The target is the lipid A 3-O-deacylase-related protein of Simiduia agarivorans.

Target sequence: MLALGGGPQLHTDKQTNRAIALDAHLLSHRYSAVQTWHLGFSAAHLSAHTPDAENNALWALSIYPQLNLPLPWAKSHDAFFYVRTLAPTWISETRLGERKQGNHFVFQSQVGVGFRFGEQNRWSANLGYRHYSNAGLDEPNEGMDATLLLTLGRRL

Starting minibinder sequence: ESKKKRRFLKALKFLIDFLNDDDDDDVDDGFPKLFDLIDEYEDNPFMKFLKNLIEDFVDNNDDLSERDKRRDLLPFIFLYFFFVEMDSDQ

Predicted starting complex, target first:
């Protein structure tokens, strides 16, 4: 899965971010009629643009659990809501623009909606919001956001 | 900060206990513990929304087996951690 996005950094009015990510679901398990769980890997490149500072960037490498639930108005798993949390992440830098983390360890969080399409539902597209922060484990904890993230994937 | 860290670690212990002890714990004990964790965020509209979702689920699914209740509690616990991570930054 290839993801592209960015947008205004939350909790500040001065910073805009860009994101490129490569995500792969490594394990998948249908736990019920409605719950599908994934365990995956994410490699992301985040960059910040601020009027008061030089552009800067970092890499974020994550292992993520993801939950997919069907959308209430769709009776199939072709359209879904998803959540990522508790996704241990290493960041190459502890600063993205004006946003600072007290450690190279953070969590990836993501929420969005998606759908599967094409032959055998092999293709997927989703639109989501991605967040990186340390859950209050360390100071400072100034989150880093891809406010809008468009992802396209294909099952091999 | 140290309060947010303690809350996160407390919640993580709850999750670990929930995942490891599926024979001894009643799901009805799990919902009150999750409500207590959510109530620590009284001013958070997302936590209020989550609490309402859980209450509606409990009220509308009295006849589920304990196994099905436990299975269906897990998504709410997962969403709780999403909101914890979102609330922790600032």

All structures and changes in binding described here come from computation, not experiment.

## Variant 1: L79Y + M86Q

In the starting design, our first template, Leu79 packs on the target's Val83, and Met86 on its Tyr129 and His131. With both replaced, predicted affinity is lower. Tyr79 reaches more target residues, while Gln86 leaves Tyr129 and hydrogen-bonds to Ser109, which the binder's Glu85 releases. Losing methionine's nonpolar packing may outweigh the added contacts.

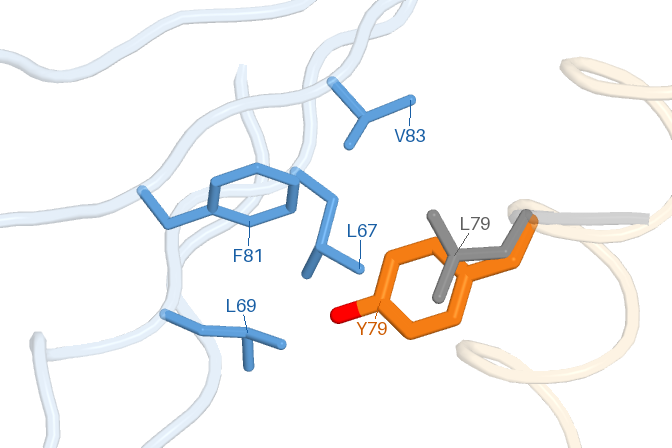
L79Y beside target Leu67, Leu69, Phe81 and Val83, with the old side chain gray, the new one orange and the target blue. Only one of the repeated predictions is pictured each time, with dashes for its possible hydrogen bonds; the text follows the consensus of the predictions, so the two can differ.

## Variant 2: K4L + F78N + F82Y

Lys4, in the first helix, only grazes the target. In the fourth helix, Phe78 lies against target Trp37, Pro65, Leu67 and Val83 through Thr85, and Phe82 against Val83 and Ser109 through Val111. The variant scores below the template. Asn78 hydrogen-bonds to target Thr85 but loses Pro65 and Arg84, and Tyr82 loses Gln110. A small amide probably covers this largely nonpolar patch poorly.

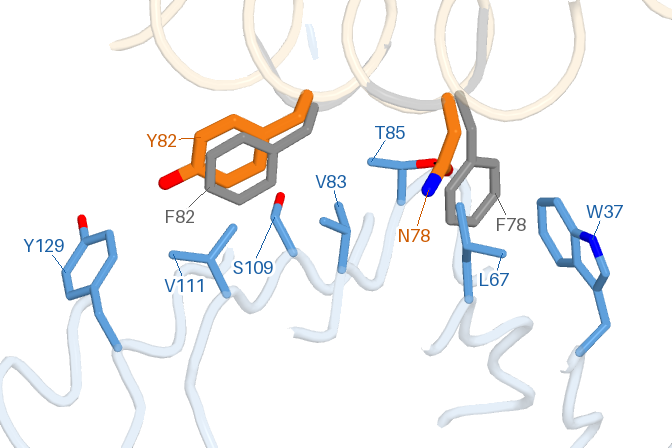
F78N and F82Y with target Trp37, Leu67, Val83, Thr85 and Val111.

## Variant 3: F78Y + L79I + D89S

Phe78 and Leu79 both touch target Val83. Asp89, in the tail, bonds to target His11 and forms a salt bridge with Arg99, but lies near the like-charged Asp145. These mutations are predicted to improve binding, and the variant becomes the template.

Tyr78 keeps the ring's packing and adds hydrogen bonds to the backbone of target Pro65 and Thr85, while Ile79 makes little contact. Ser89 exchanges its predecessor's bonds for one to target His131. The new bonds or relief of charge repulsion could explain the gain.

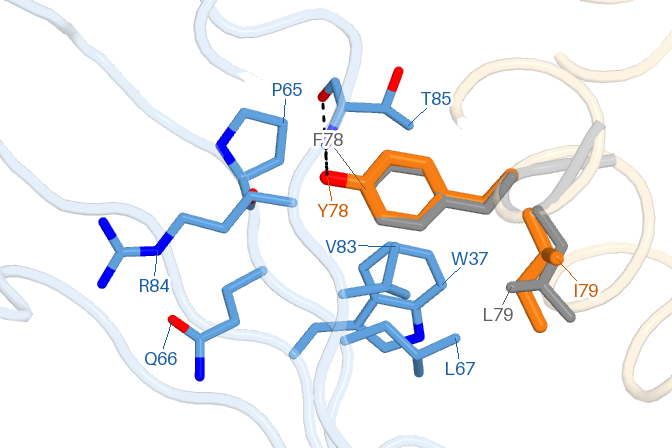
F78Y and L79I with target Trp37, Pro65, Leu67, Val83 and Thr85.

## Variant 4: L12R + F82L

Leu12 has no lasting target contact, whereas Phe82 rests on the target's strands around Val83 and Val111. Computed binding is essentially unchanged. Arg12 also stays clear, and Leu82 holds both valines while losing Ser109 and Gln110, suggesting that an aromatic ring is not essential here.

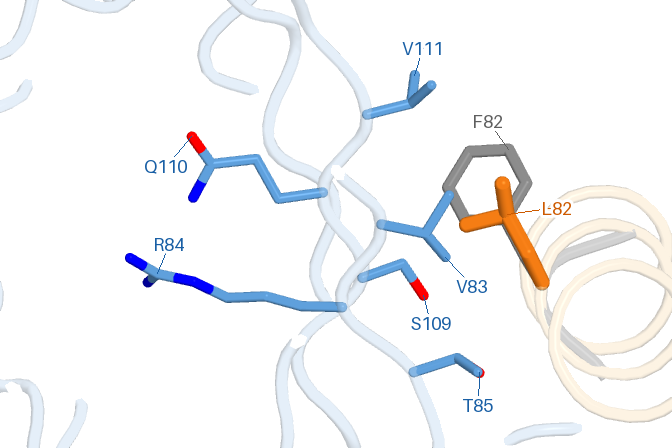
F82L with target Val83, Thr85 and Val111.

## Variant 5: L74N + E85Y + S88N

Leu74 packs on target Trp37. Glu85 hydrogen-bonds to target Thr85, Ser109 and the Leu86 backbone, and Ser88 to Asn141. The variant is predicted to bind far worse. Asn74 loses contact, Asn88 bonds to the backbone of target Ala135, and Tyr85 lies toward Phe107 and His131 without glutamate's bonds to Thr85 and Ser109. The binder's Phe8 and Phe81 also lose contacts, so the bulky tyrosine may displace its neighbors, though all three mutations could contribute.

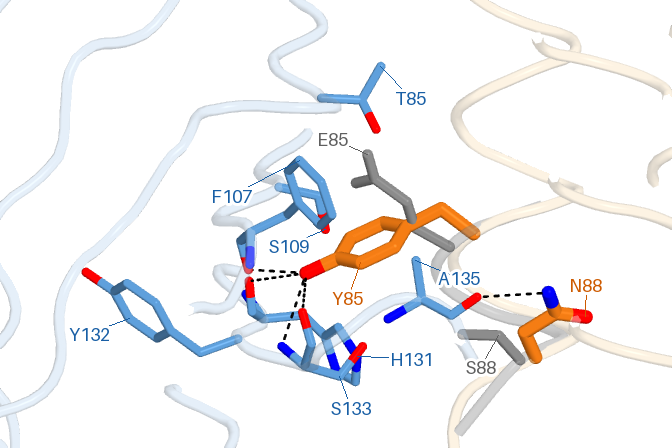
E85Y and S88N with target Thr85, Phe107, His131, Ser133 and Ala135.

## Variant 6: F82W + S89Q

Phe82 covers target Val83 and Val111, and Ser89 hydrogen-bonds to His131. The variant scores level with the template. Trp82 retains both valines, and Gln89 packs on target His11 and His131 without that bond. Extra bulk seems to be tolerated but unrewarded.

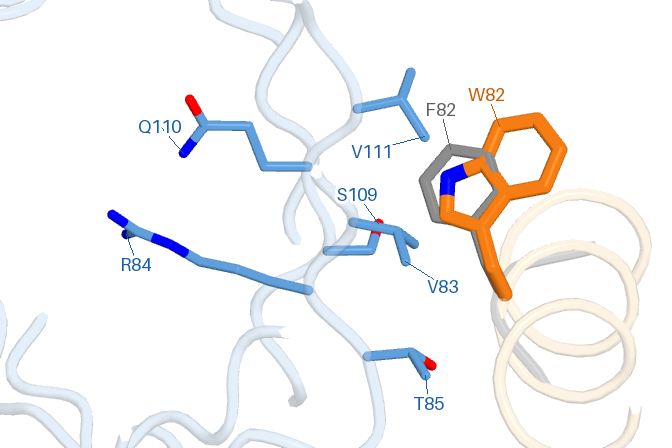
F82W with target Val83, Thr85 and Val111.

## Variant 7: K4E + R71K + E85G

Lys4 brushes target Ala135 and Gly136, Arg71 packs on Tyr31 and Ser32, and Glu85 bonds to Thr85 and Ser109. Predicted affinity holds steady. Glu4 remains peripheral, Lys71 bonds to the backbone of target Tyr31, and Gly85 gives up all of glutamate's hydrogen bonds. Those bonds may be worth little once the cost of burying a charge is paid, or the other mutations may compensate.

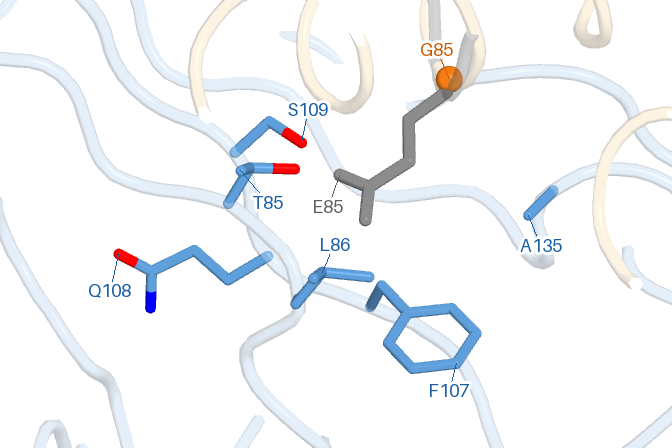
E85G with target Thr85, Leu86, Phe107 and Ser109.

## Variant 8: K5F + L12F + S88A

Lys5 packs on target Leu137, Leu12 makes no stable contact, and Ser88 sits against Ala135 and Asn141. Computed binding stays about the same. Neither phenylalanine finds a new partner. Ala88 keeps the packing and a backbone bond to target Asn141, so the serine hydroxyl appears dispensable.

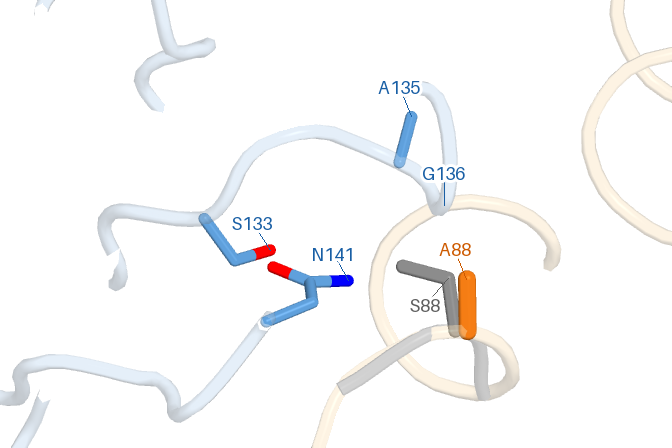
S88A with target Ala135 and Asn141.

## Variant 9: K5L + E85D

Lys5 touches target Leu137, while Glu85 packs on Thr85 and Phe107 alongside its hydrogen bonds. This pair is predicted to impair binding. Leu5 keeps the same partner. Asp85 still bonds to target Thr85 and Ser109 but loses the packing and the bonds to Leu86 and Ser133. Since glycine was tolerated, lost contact alone is an unlikely explanation; a poorly seated charge may be worse than none.

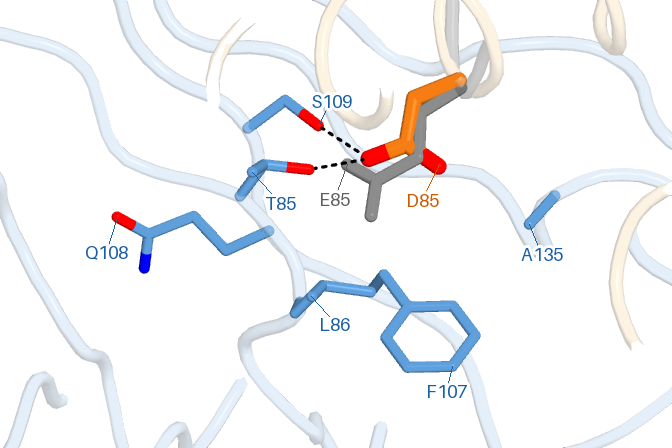
E85D with target Thr85, Leu86, Phe107 and Ser109.

## Variant 10: R71K + P75A

Arg71 lies on target Tyr31 and Ser32, and Pro75, within the same helix, on Gln35 and Leu67. Computed binding goes up, making this the new template. Lys71 adds a bond to the backbone of target Tyr31, while Ala75 has only faint contacts. Alanine restores the backbone amide hydrogen that proline lacks and may steady the helix. R71K brought no net gain in variant 7, but neither mutation is tested alone.

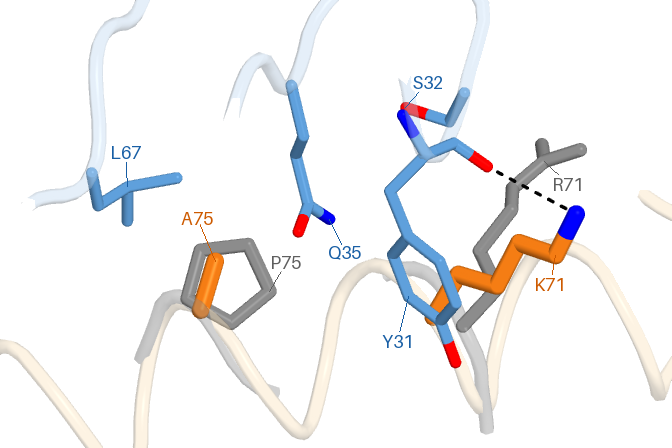
R71K and P75A with target Tyr31, Ser32, Gln35 and Leu67.

## Variant 11: Y78F + F81I

Tyr78 bonds to the backbone of target Pro65 and Thr85, and the binder's Phe81 packs on target Thr85 and Leu86. The variant is predicted to bind about as well as the template. Both replacements keep their packing, though the hydroxyl's bonds and Phe81's backbone bond to Thr85 disappear. Nonpolar coverage seems to matter more than these bonds.

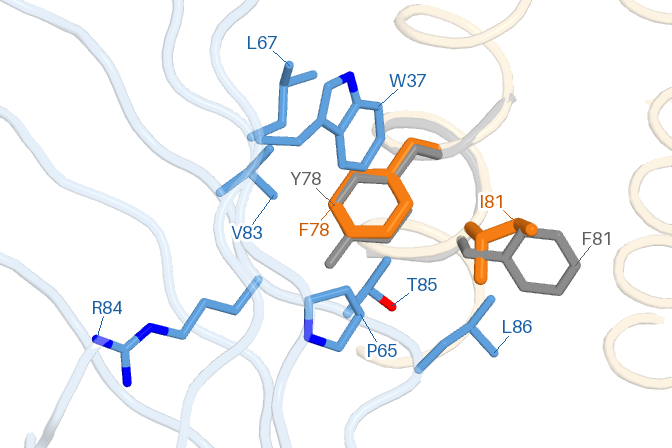
Y78F and F81I with target Trp37, Pro65, Thr85 and Leu86.

## Variant 12: F82T + E85Q

Phe82 spans target Val83 and Val111, and Glu85 bonds to Thr85 and Ser109. Predicted affinity is lower. Thr82 reaches only Val83, while Gln85 shifts its bonds to target Phe107 and Ser133. Threonine is probably too small for this site, although the repositioned glutamine may share the cost.

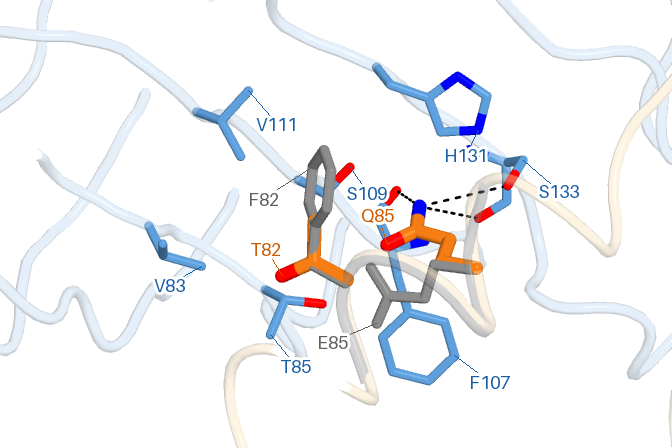
F82T and E85Q with target Val83, Phe107, Val111 and Ser133.

## Variant 13: F8H + F82M

Phe8 nestles among target Leu86, Phe107, Ala135 and Leu137, and Phe82 against Val83 and Val111. Computed binding goes down. The more polar His8 loses Leu86 and Phe107. Met82 makes the same contacts as the tolerated leucine, which points to position 8 as the likelier cause.

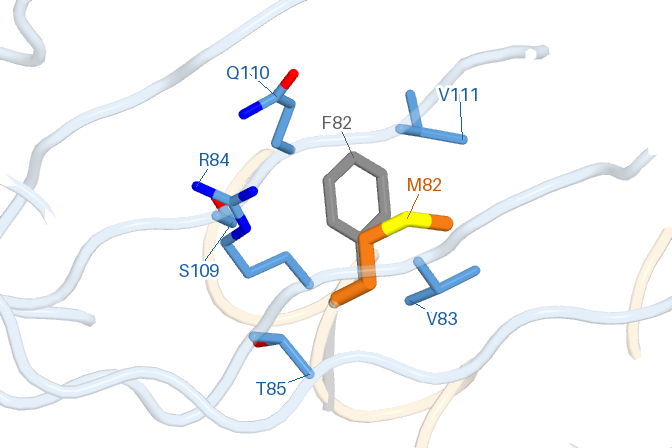
F82M with target Val83, Thr85 and Val111.

## Variant 14: E66K + F81I

Glu66 has no persistent target contact, and the binder's Phe81 touches target Thr85 and Leu86. Predicted affinity shows no clear change. Lys66 stays off the interface and Ile81 preserves the packing, again suggesting that a branched hydrophobic side chain suffices.

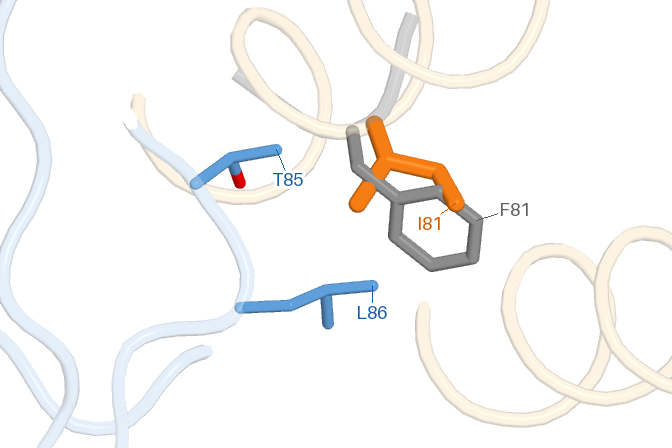
F81I with target Thr85 and Leu86.

## Variant 15: Y78F + Q90N

Tyr78 packs and hydrogen-bonds around target Pro65 and Thr85, while the terminal Gln90 uses its backbone to bond to Arg99, Asn141 and Gly143. The variant scores on a par with the template. Asn90 keeps those bonds and Phe78 keeps the packing. The tyrosine hydroxyl again looks optional, making it a doubtful source of the gain in variant 3.

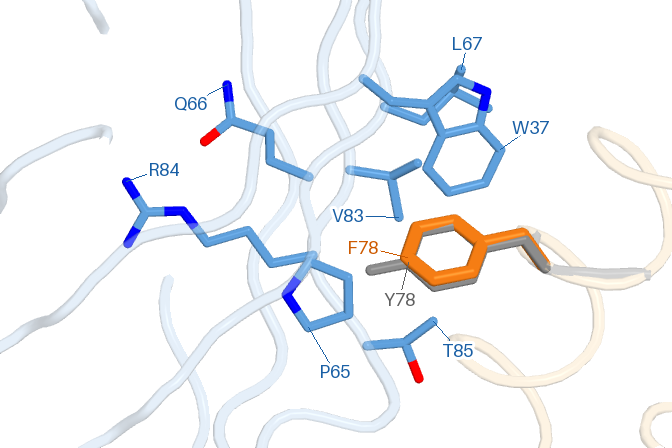
Y78F with target Trp37, Pro65, Leu67 and Thr85.

## What the predictions favor

The best design is variant 10, which carries R71K + P75A + F78Y + L79I + D89S and scores above the starting design.

Final sequence: ESKKKRRFLKALKFLIDFLNDDDDDDVDDGFPKLFDLIDEYEDNPFMKFLKNLIEDFVDNNDDLSERDKRKDLLAFIYIYFFFVEMDSSQ

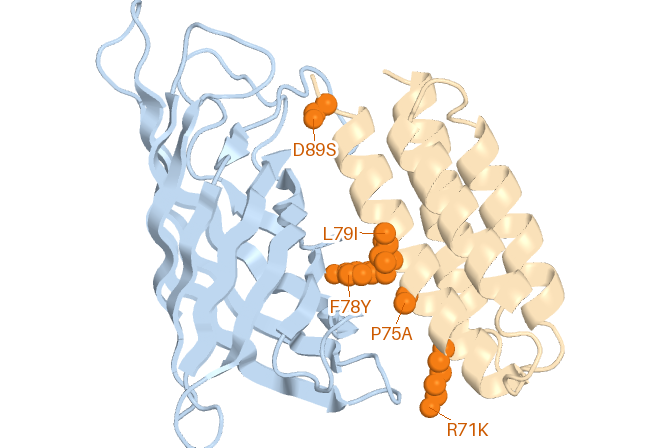
The final complex, with the target pale blue, the binder pale orange and side chains that differ from the start as orange spheres.

The predictions favor a hydrophobic face on the binder's fourth helix. Position 78 suits tyrosine or phenylalanine against target Trp37, Pro65 and Leu67. Position 82 suits phenylalanine, leucine or tryptophan across target Val83 and Val111, and position 81 accepts phenylalanine or isoleucine. Leu74, Met86 and the first helix's Phe8 are worth keeping, since variants with polar replacements all score lower.

Around this core, the predictions favor Lys71 with Ala75, and a neutral residue at 89, introduced together with Tyr78 and Ile79. Position 85 suits glutamate, against target Thr85 and Ser109, and tolerates glycine. Avoid tyrosine, aspartate or glutamine there, and small polar residues at 78 or 82. Because every variant combines mutations, these preferences for individual positions remain inferences.